Target, VacJ from Halieaceae: MLNRDLLIVRLKQPFVDWINDSDPYEDSRHTNLESANKDCAAFLIHDFASENIDDWLEQCYLTLFEEVLEQWYVDESLWPKDRDLKLFKAWCEIEMHGVIIDLVMDPLLDTDFEDI

Starting design, a 69-residue minibinder: SAEFERRLHENKNLTSMAKPKLERSIAQAARAEAHGDTEAHQRNVNIERETRAYLAYLGELRVEILATQ

Predicted starting complex, target first:
């Protein structure tokens, strides 16, 4: 009954190359396409966005792009500089799902929102 | 009210986005320090400080929002 669709951002090889190239310390990362996409970023978006996803992406892709970049490196000096839609599509693929079911019937009781 | 629910929902979303950023900035600062990378260490410590301040602000704002219910 959600008025939301699920958008998943999957990473393509150029993004994975960037992850590895941006790591100046060779001691921990041998990221590949499979491992990078093991736990993809997922976003709830308005259900009306799915009707015109190309138009929605033109307006909103930068938010998606910056979020997935930040998951790997919070230091923005490492991010690609010209972050246009063409680059986003070359580095990422979106996956849309319309059936989202919340199986949690209780109100959210979460002290995490009140703690840092 | 609808405004109360909107403000609280927005606050929860912003908090949920900022908490992982804080954790990542701490981890990335520590990694840079372990490798003696002073400039990267400082950049990540600055990000950590800014993110921690933002989370504190969101917490104060949440108290104000809850007071309006």

The site on VacJ is largely acidic. It includes a loop carrying D23, Y25 and D27, and a stretch from E66 to L78 where carboxylates surround W72, Y73 and V74. The binder faces it with two helices and their connecting loop. All structures and binding effects here are computed, not measured.

Each trial mutates the baseline, the best design so far, which is initially the starting design.

## Trial 1

K12->R, K21->F and R62->Y are made together. K12 has no stable contact with VacJ, K21 lies against target E70 and forms a salt bridge with it, and R62 rests on target F113. The prediction is a much worse binder.

The variant has no reliable placement on the target. Removing positive charge near an acidic surface may contribute, but the mutations cannot be judged separately.

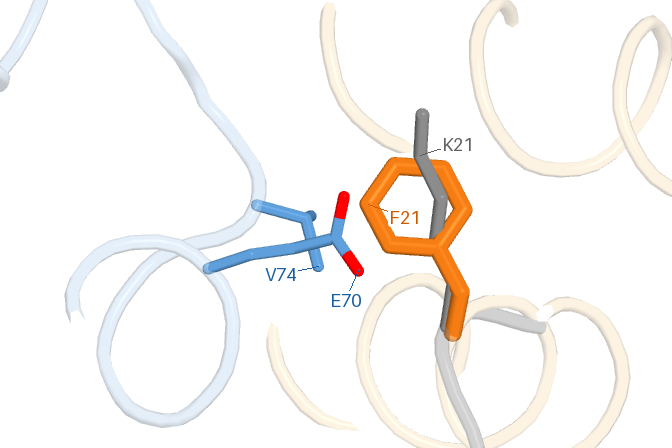
K21->F overlaid on the baseline pose near target E70 and V74, with the old side chain gray, the new one orange and target residues blue. Only one of the repeated predictions is pictured each time, with dashes for its possible hydrogen bonds; only those that persist from model to model count as bonds in the text.

## Trial 2

K12->A shortens a lysine in the first helix that makes no lasting target contact. Predicted affinity is severely compromised.

No clear binding mode emerges, which the contacts do not explain.

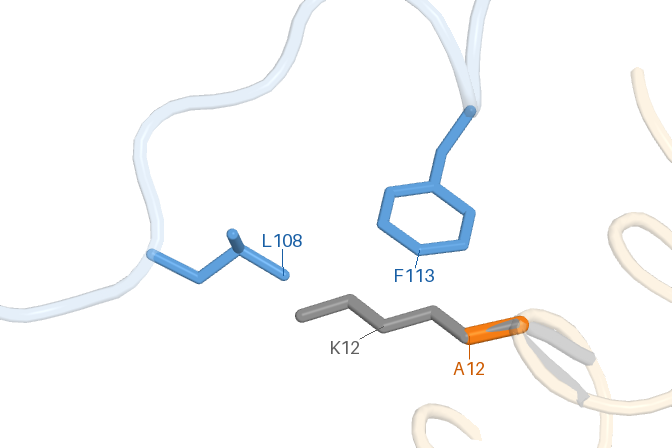
K12->A overlaid on the baseline pose, with target L108 and F113.

## Trial 3

K12->V is combined with Q28->F and H35->L. K12 has no regular partner, Q28 hydrogen bonds to the backbone of target W72 and V74, and H35 lies against target Y25 while hydrogen bonding to D27. With these installed, the design is expected to be a far inferior binder.

Its position on VacJ becomes uncertain. Phenylalanine and leucine side chains cannot make those hydrogen bonds, though replacing K12 could be enough by itself.

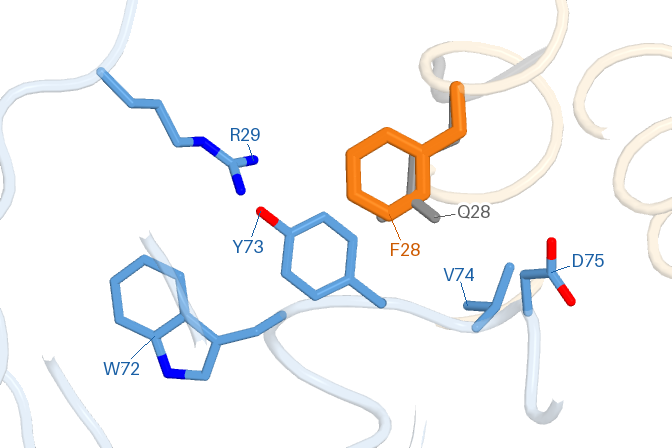
Q28->F overlaid on the baseline pose, with target W72, Y73, V74 and D75.

## Trial 4

L22->I, A32->Y and A40->V come together. Binder L22 has no consistent target contact, and both alanines only graze target Y25. The computed result is much weaker binding.

The complex has no dependable arrangement. Added bulk might crowd Y25, or the β-branched isoleucine and valine might unsettle the helices, but no single cause can be assigned.

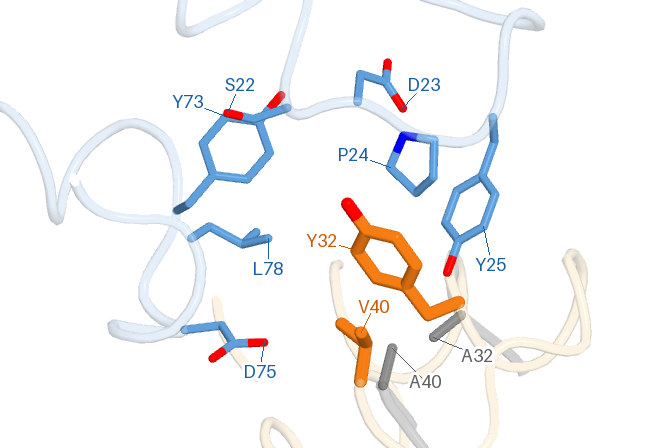
A40->V and A32->Y overlaid on the baseline pose, with target S22, P24, Y25 and L78.

## Trial 5

K21->A removes the lysine that lies along target E70 and pairs with its charge. Modelled affinity drops sharply.

The binder no longer docks convincingly. Alanine offers neither the charge nor the long aliphatic stem of lysine, and either could matter.

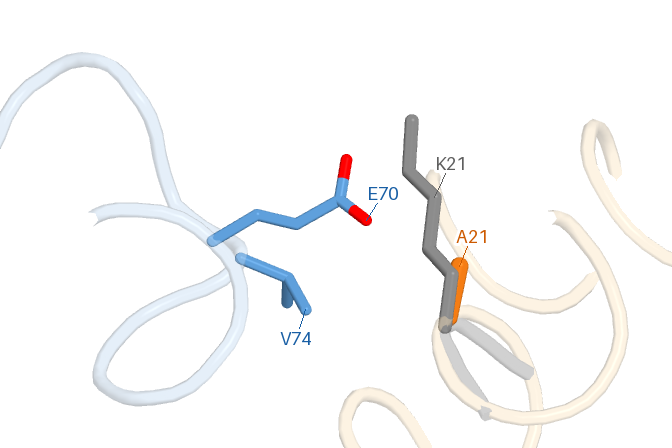
K21->A overlaid on the baseline pose, with target E70 and V74.

## Trial 6

D37->V changes the binder's loop, where the aspartate rests against target Y25 and hydrogen bonds to it. With valine installed, the design is predicted to be a far inferior binder.

No trustworthy pose results. Valine's side chain cannot accept a hydrogen bond from the tyrosine, and it may also suit the turn between the helices poorly.

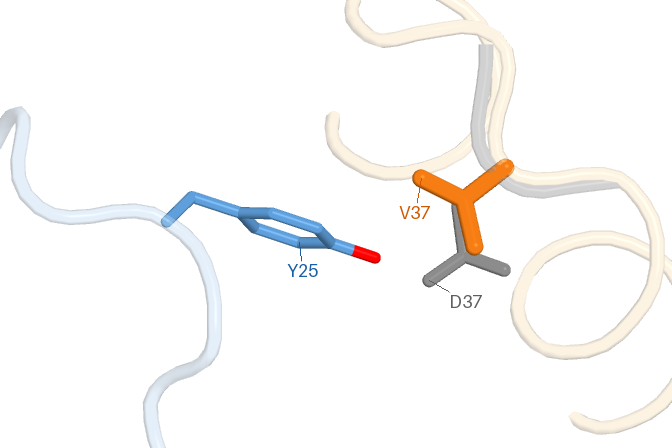
D37->V overlaid on the baseline pose, with target Y25.

## Trial 7

R31->P replaces an arginine that forms salt bridges with target D23 and D27 and leans on Y25. The prediction is a much worse binder.

The binding mode is unresolved. Proline removes the charge and, lacking a backbone NH, probably disrupts the first helix too.

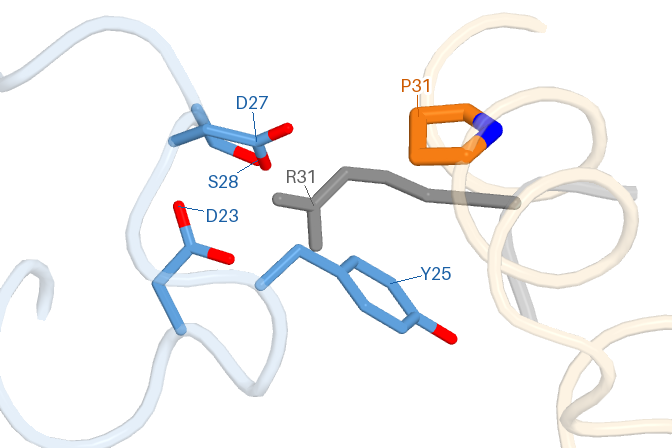
R31->P, with target D23, Y25, D27 and S28.

## Trial 8

R43->W alters the second helix, where the arginine makes a salt bridge with target D75. Computed affinity is heavily compromised.

The variant finds no well-defined position. Tryptophan is large but neutral, so it presumably leaves the carboxylate of D75 without a suitable partner.

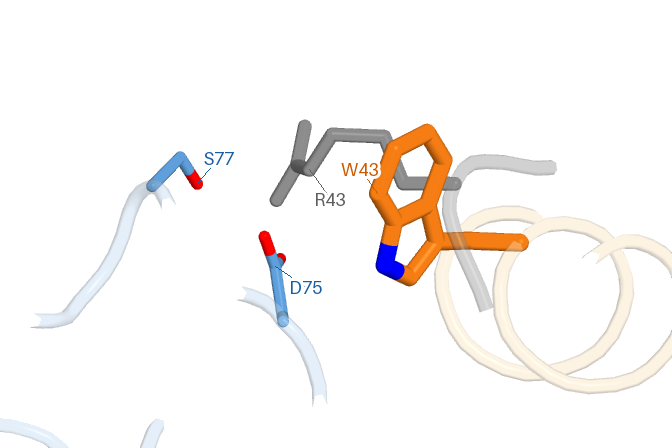
R43->W, with target D75 and S77.

## Trial 9

K21->R, D37->K and R43->Y are made at once. K21 pairs with target E70, D37 hydrogen bonds to Y25, and R43 pairs with D75. With all three installed, the design is expected to bind far less well.

The docking is again uncertain, despite a higher net positive charge. Positions 37 and 43 have each proved sensitive alone, so this says little about the conservative change at 21.

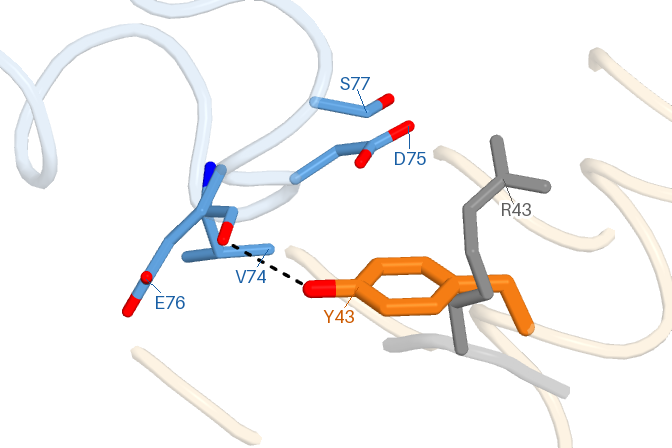
R43->Y, with target V74, D75, E76 and S77.

## Trial 10

R43->A trims the partner of target D75 to a methyl group. The modelled outcome is a much worse binder.

No credible pose is found. Since small and large neutral side chains fare alike, loss of the salt bridge is a likelier explanation than crowding.

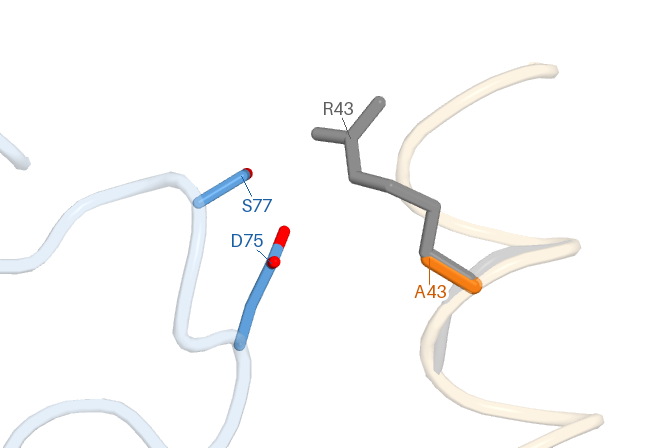
R43->A overlaid on the baseline pose, with target D75 and S77.

## Trial 11

R31->E reverses the charge of the residue that pairs with target D23 and D27 and lies against Y25. Predicted affinity falls steeply.

The binder has no settled placement. Glutamate suits a helix, so the likely problem is a carboxylate facing the target's aspartates where a positive group used to be.

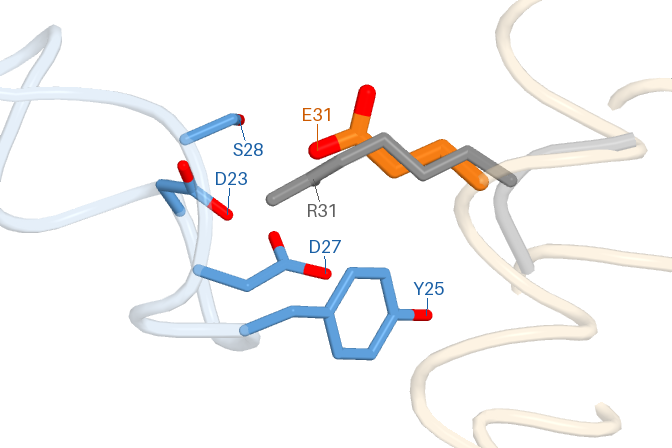
R31->E overlaid on the baseline pose, with target D23, Y25, D27 and S28.

## Trial 12

M17->R replaces a first-helix methionine that only brushes target E67 and E70. With arginine installed, the design is predicted to be a superior binder.

R17 forms a salt bridge with E67. The methionine was already within reach of these glutamates, and a long, positively charged side chain apparently turns that proximity into attraction. M17->R is carried forward in the new baseline.

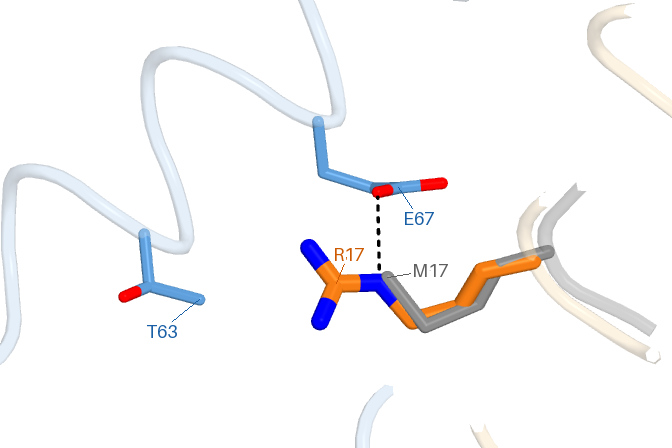
M17->R, with target T63 and E67.

## Trial 13

R31->I replaces the arginine that, in this baseline, pairs with target D23 and rests on Y25. The computed result is a much worse binder.

I31 still lies against Y25, but the salt bridge is gone. The binder shifts, bringing its K19 against target D112. Along with the proline and glutamate results, this suggests that position 31 needs its positive charge and that hydrophobic contact is not enough.

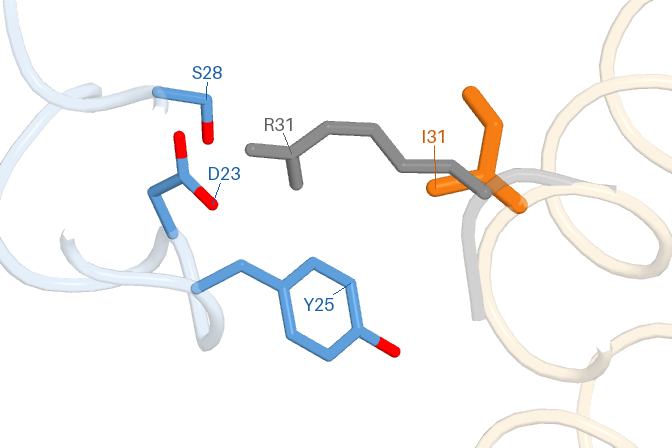
R31->I, with target D23, Y25 and S28.

## Trial 14

Q28->E swaps an amide for a carboxylate at the residue that hydrogen bonds to the backbone of target W72 and V74. Expected affinity is badly compromised.

No reliable pose remains. Glutamate has nearly the same shape as glutamine, but it cannot donate a hydrogen bond to a backbone carbonyl and it brings negative charge to an acidic site. Both probably count against it.

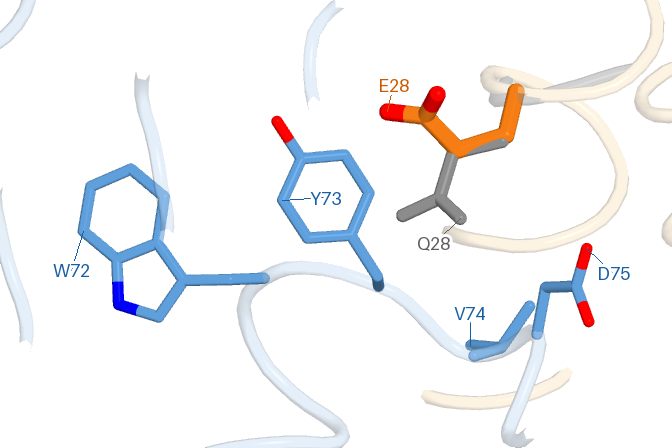
Q28->E overlaid on the baseline pose, with target W72, Y73, V74 and D75.

## Trial 15

P20->R, A40->R and N44->L are combined. P20 has no stable target contact, A40 grazes target Y25, and N44 grazes V74. With these installed, the design is predicted to be a stronger binder.

R20 forms a salt bridge with target E67. R40 hydrogen bonds to the backbone of S22 and lies against P24 and L78, while L44 makes only glancing contact with V74 and D75. The binder shifts, and its K21 gains contact with V74 but loses the salt bridge with E70, so that pairing seems dispensable here.

The arginines plausibly help by reaching partners their short predecessors could not, and removing proline may steady the first helix. No mutation is isolated, and all three join the baseline.

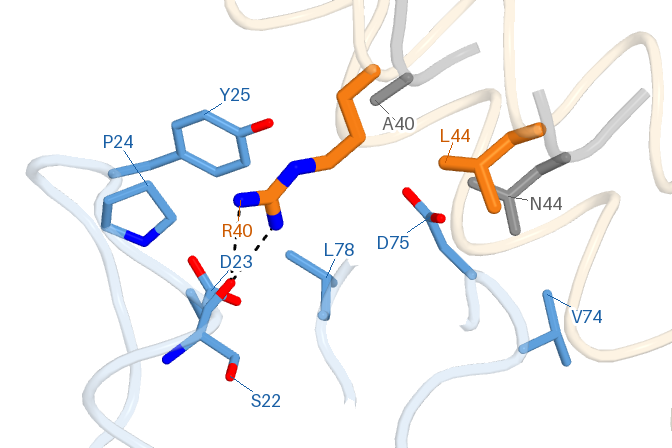
A40->R and N44->L, with target S22, P24, V74, D75 and L78.

## Trial 16

N13->R, Q28->I and A32->V are made together. N13 has no regular partner, Q28 hydrogen bonds to the backbone of target W72 and V74, and A32 brushes Y25. The prediction is a much worse binder.

I28 rests on target Y73 without those hydrogen bonds, while R13 and V32 only skim E67 and Y25, respectively. Binder R24 gains packing and a backbone hydrogen bond with W72, and R40 loses contact with L78. Losing the glutamine is a plausible cause, given trial 14, but it is not isolated here.

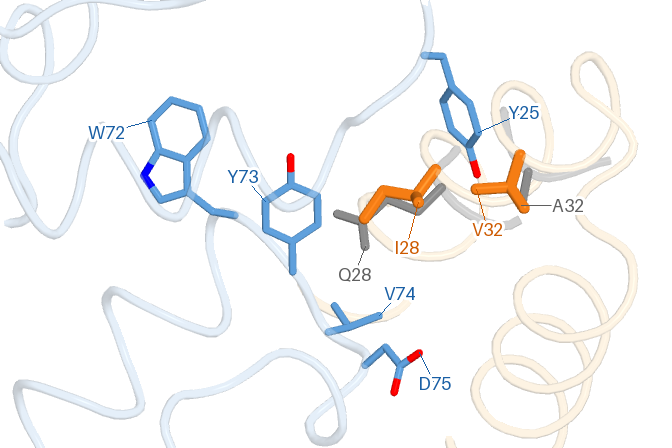
Q28->I and A32->V, with target Y25, W72, Y73 and V74.

## The final design

The best design comes from trial 15 and carries M17->R, P20->R, A40->R and N44->L. It has a confidently modelled interface and is predicted to bind far better than the starting design.

Final sequence: SAEFERRLHENKNLTSRAKRKLERSIAQAARAEAHGDTERHQRLVNIERETRAYLAYLGELRVEILATQ

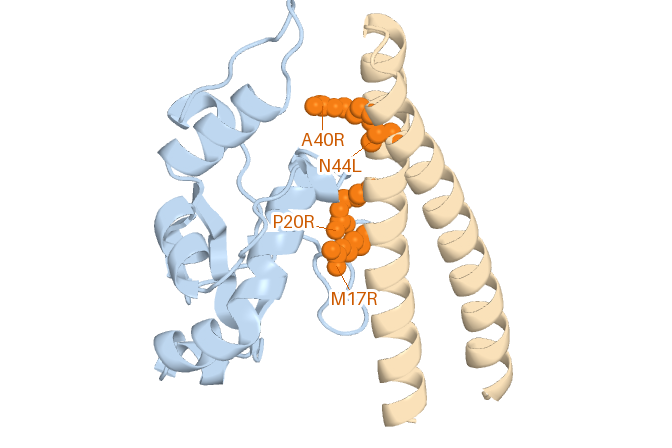
The final complex, with the target pale blue, the binder pale orange and the side chains changed from the start as orange spheres.

## What the target wants

The predictions favor long, positively charged side chains placed at specific carboxylates. In the final complex, binder R17 pairs with target E67 and E70, R20 with E67, R31 with D23 and D27, and R43 with D75, while also hydrogen bonding to S77.

They also favor polar groups that meet the target's backbone: binder R24 at Q71, Q28 at W72 and V74, and R40 at S22. Target Y25 is flanked by binder R31, H35 and D37, with aspartate preferred in the loop. Target V74 is covered by binder K21, R24 and I47, of which only K21 was varied.

The predictions argue against hydrophobic replacements at 31, 37 and 43, glutamate at 28 or 31, proline at 31, and alanine at 21. They also favor keeping K12, despite its lack of a clear partner. Binder E5 remains close to the like-charged target D110, a possible repulsion that is untested.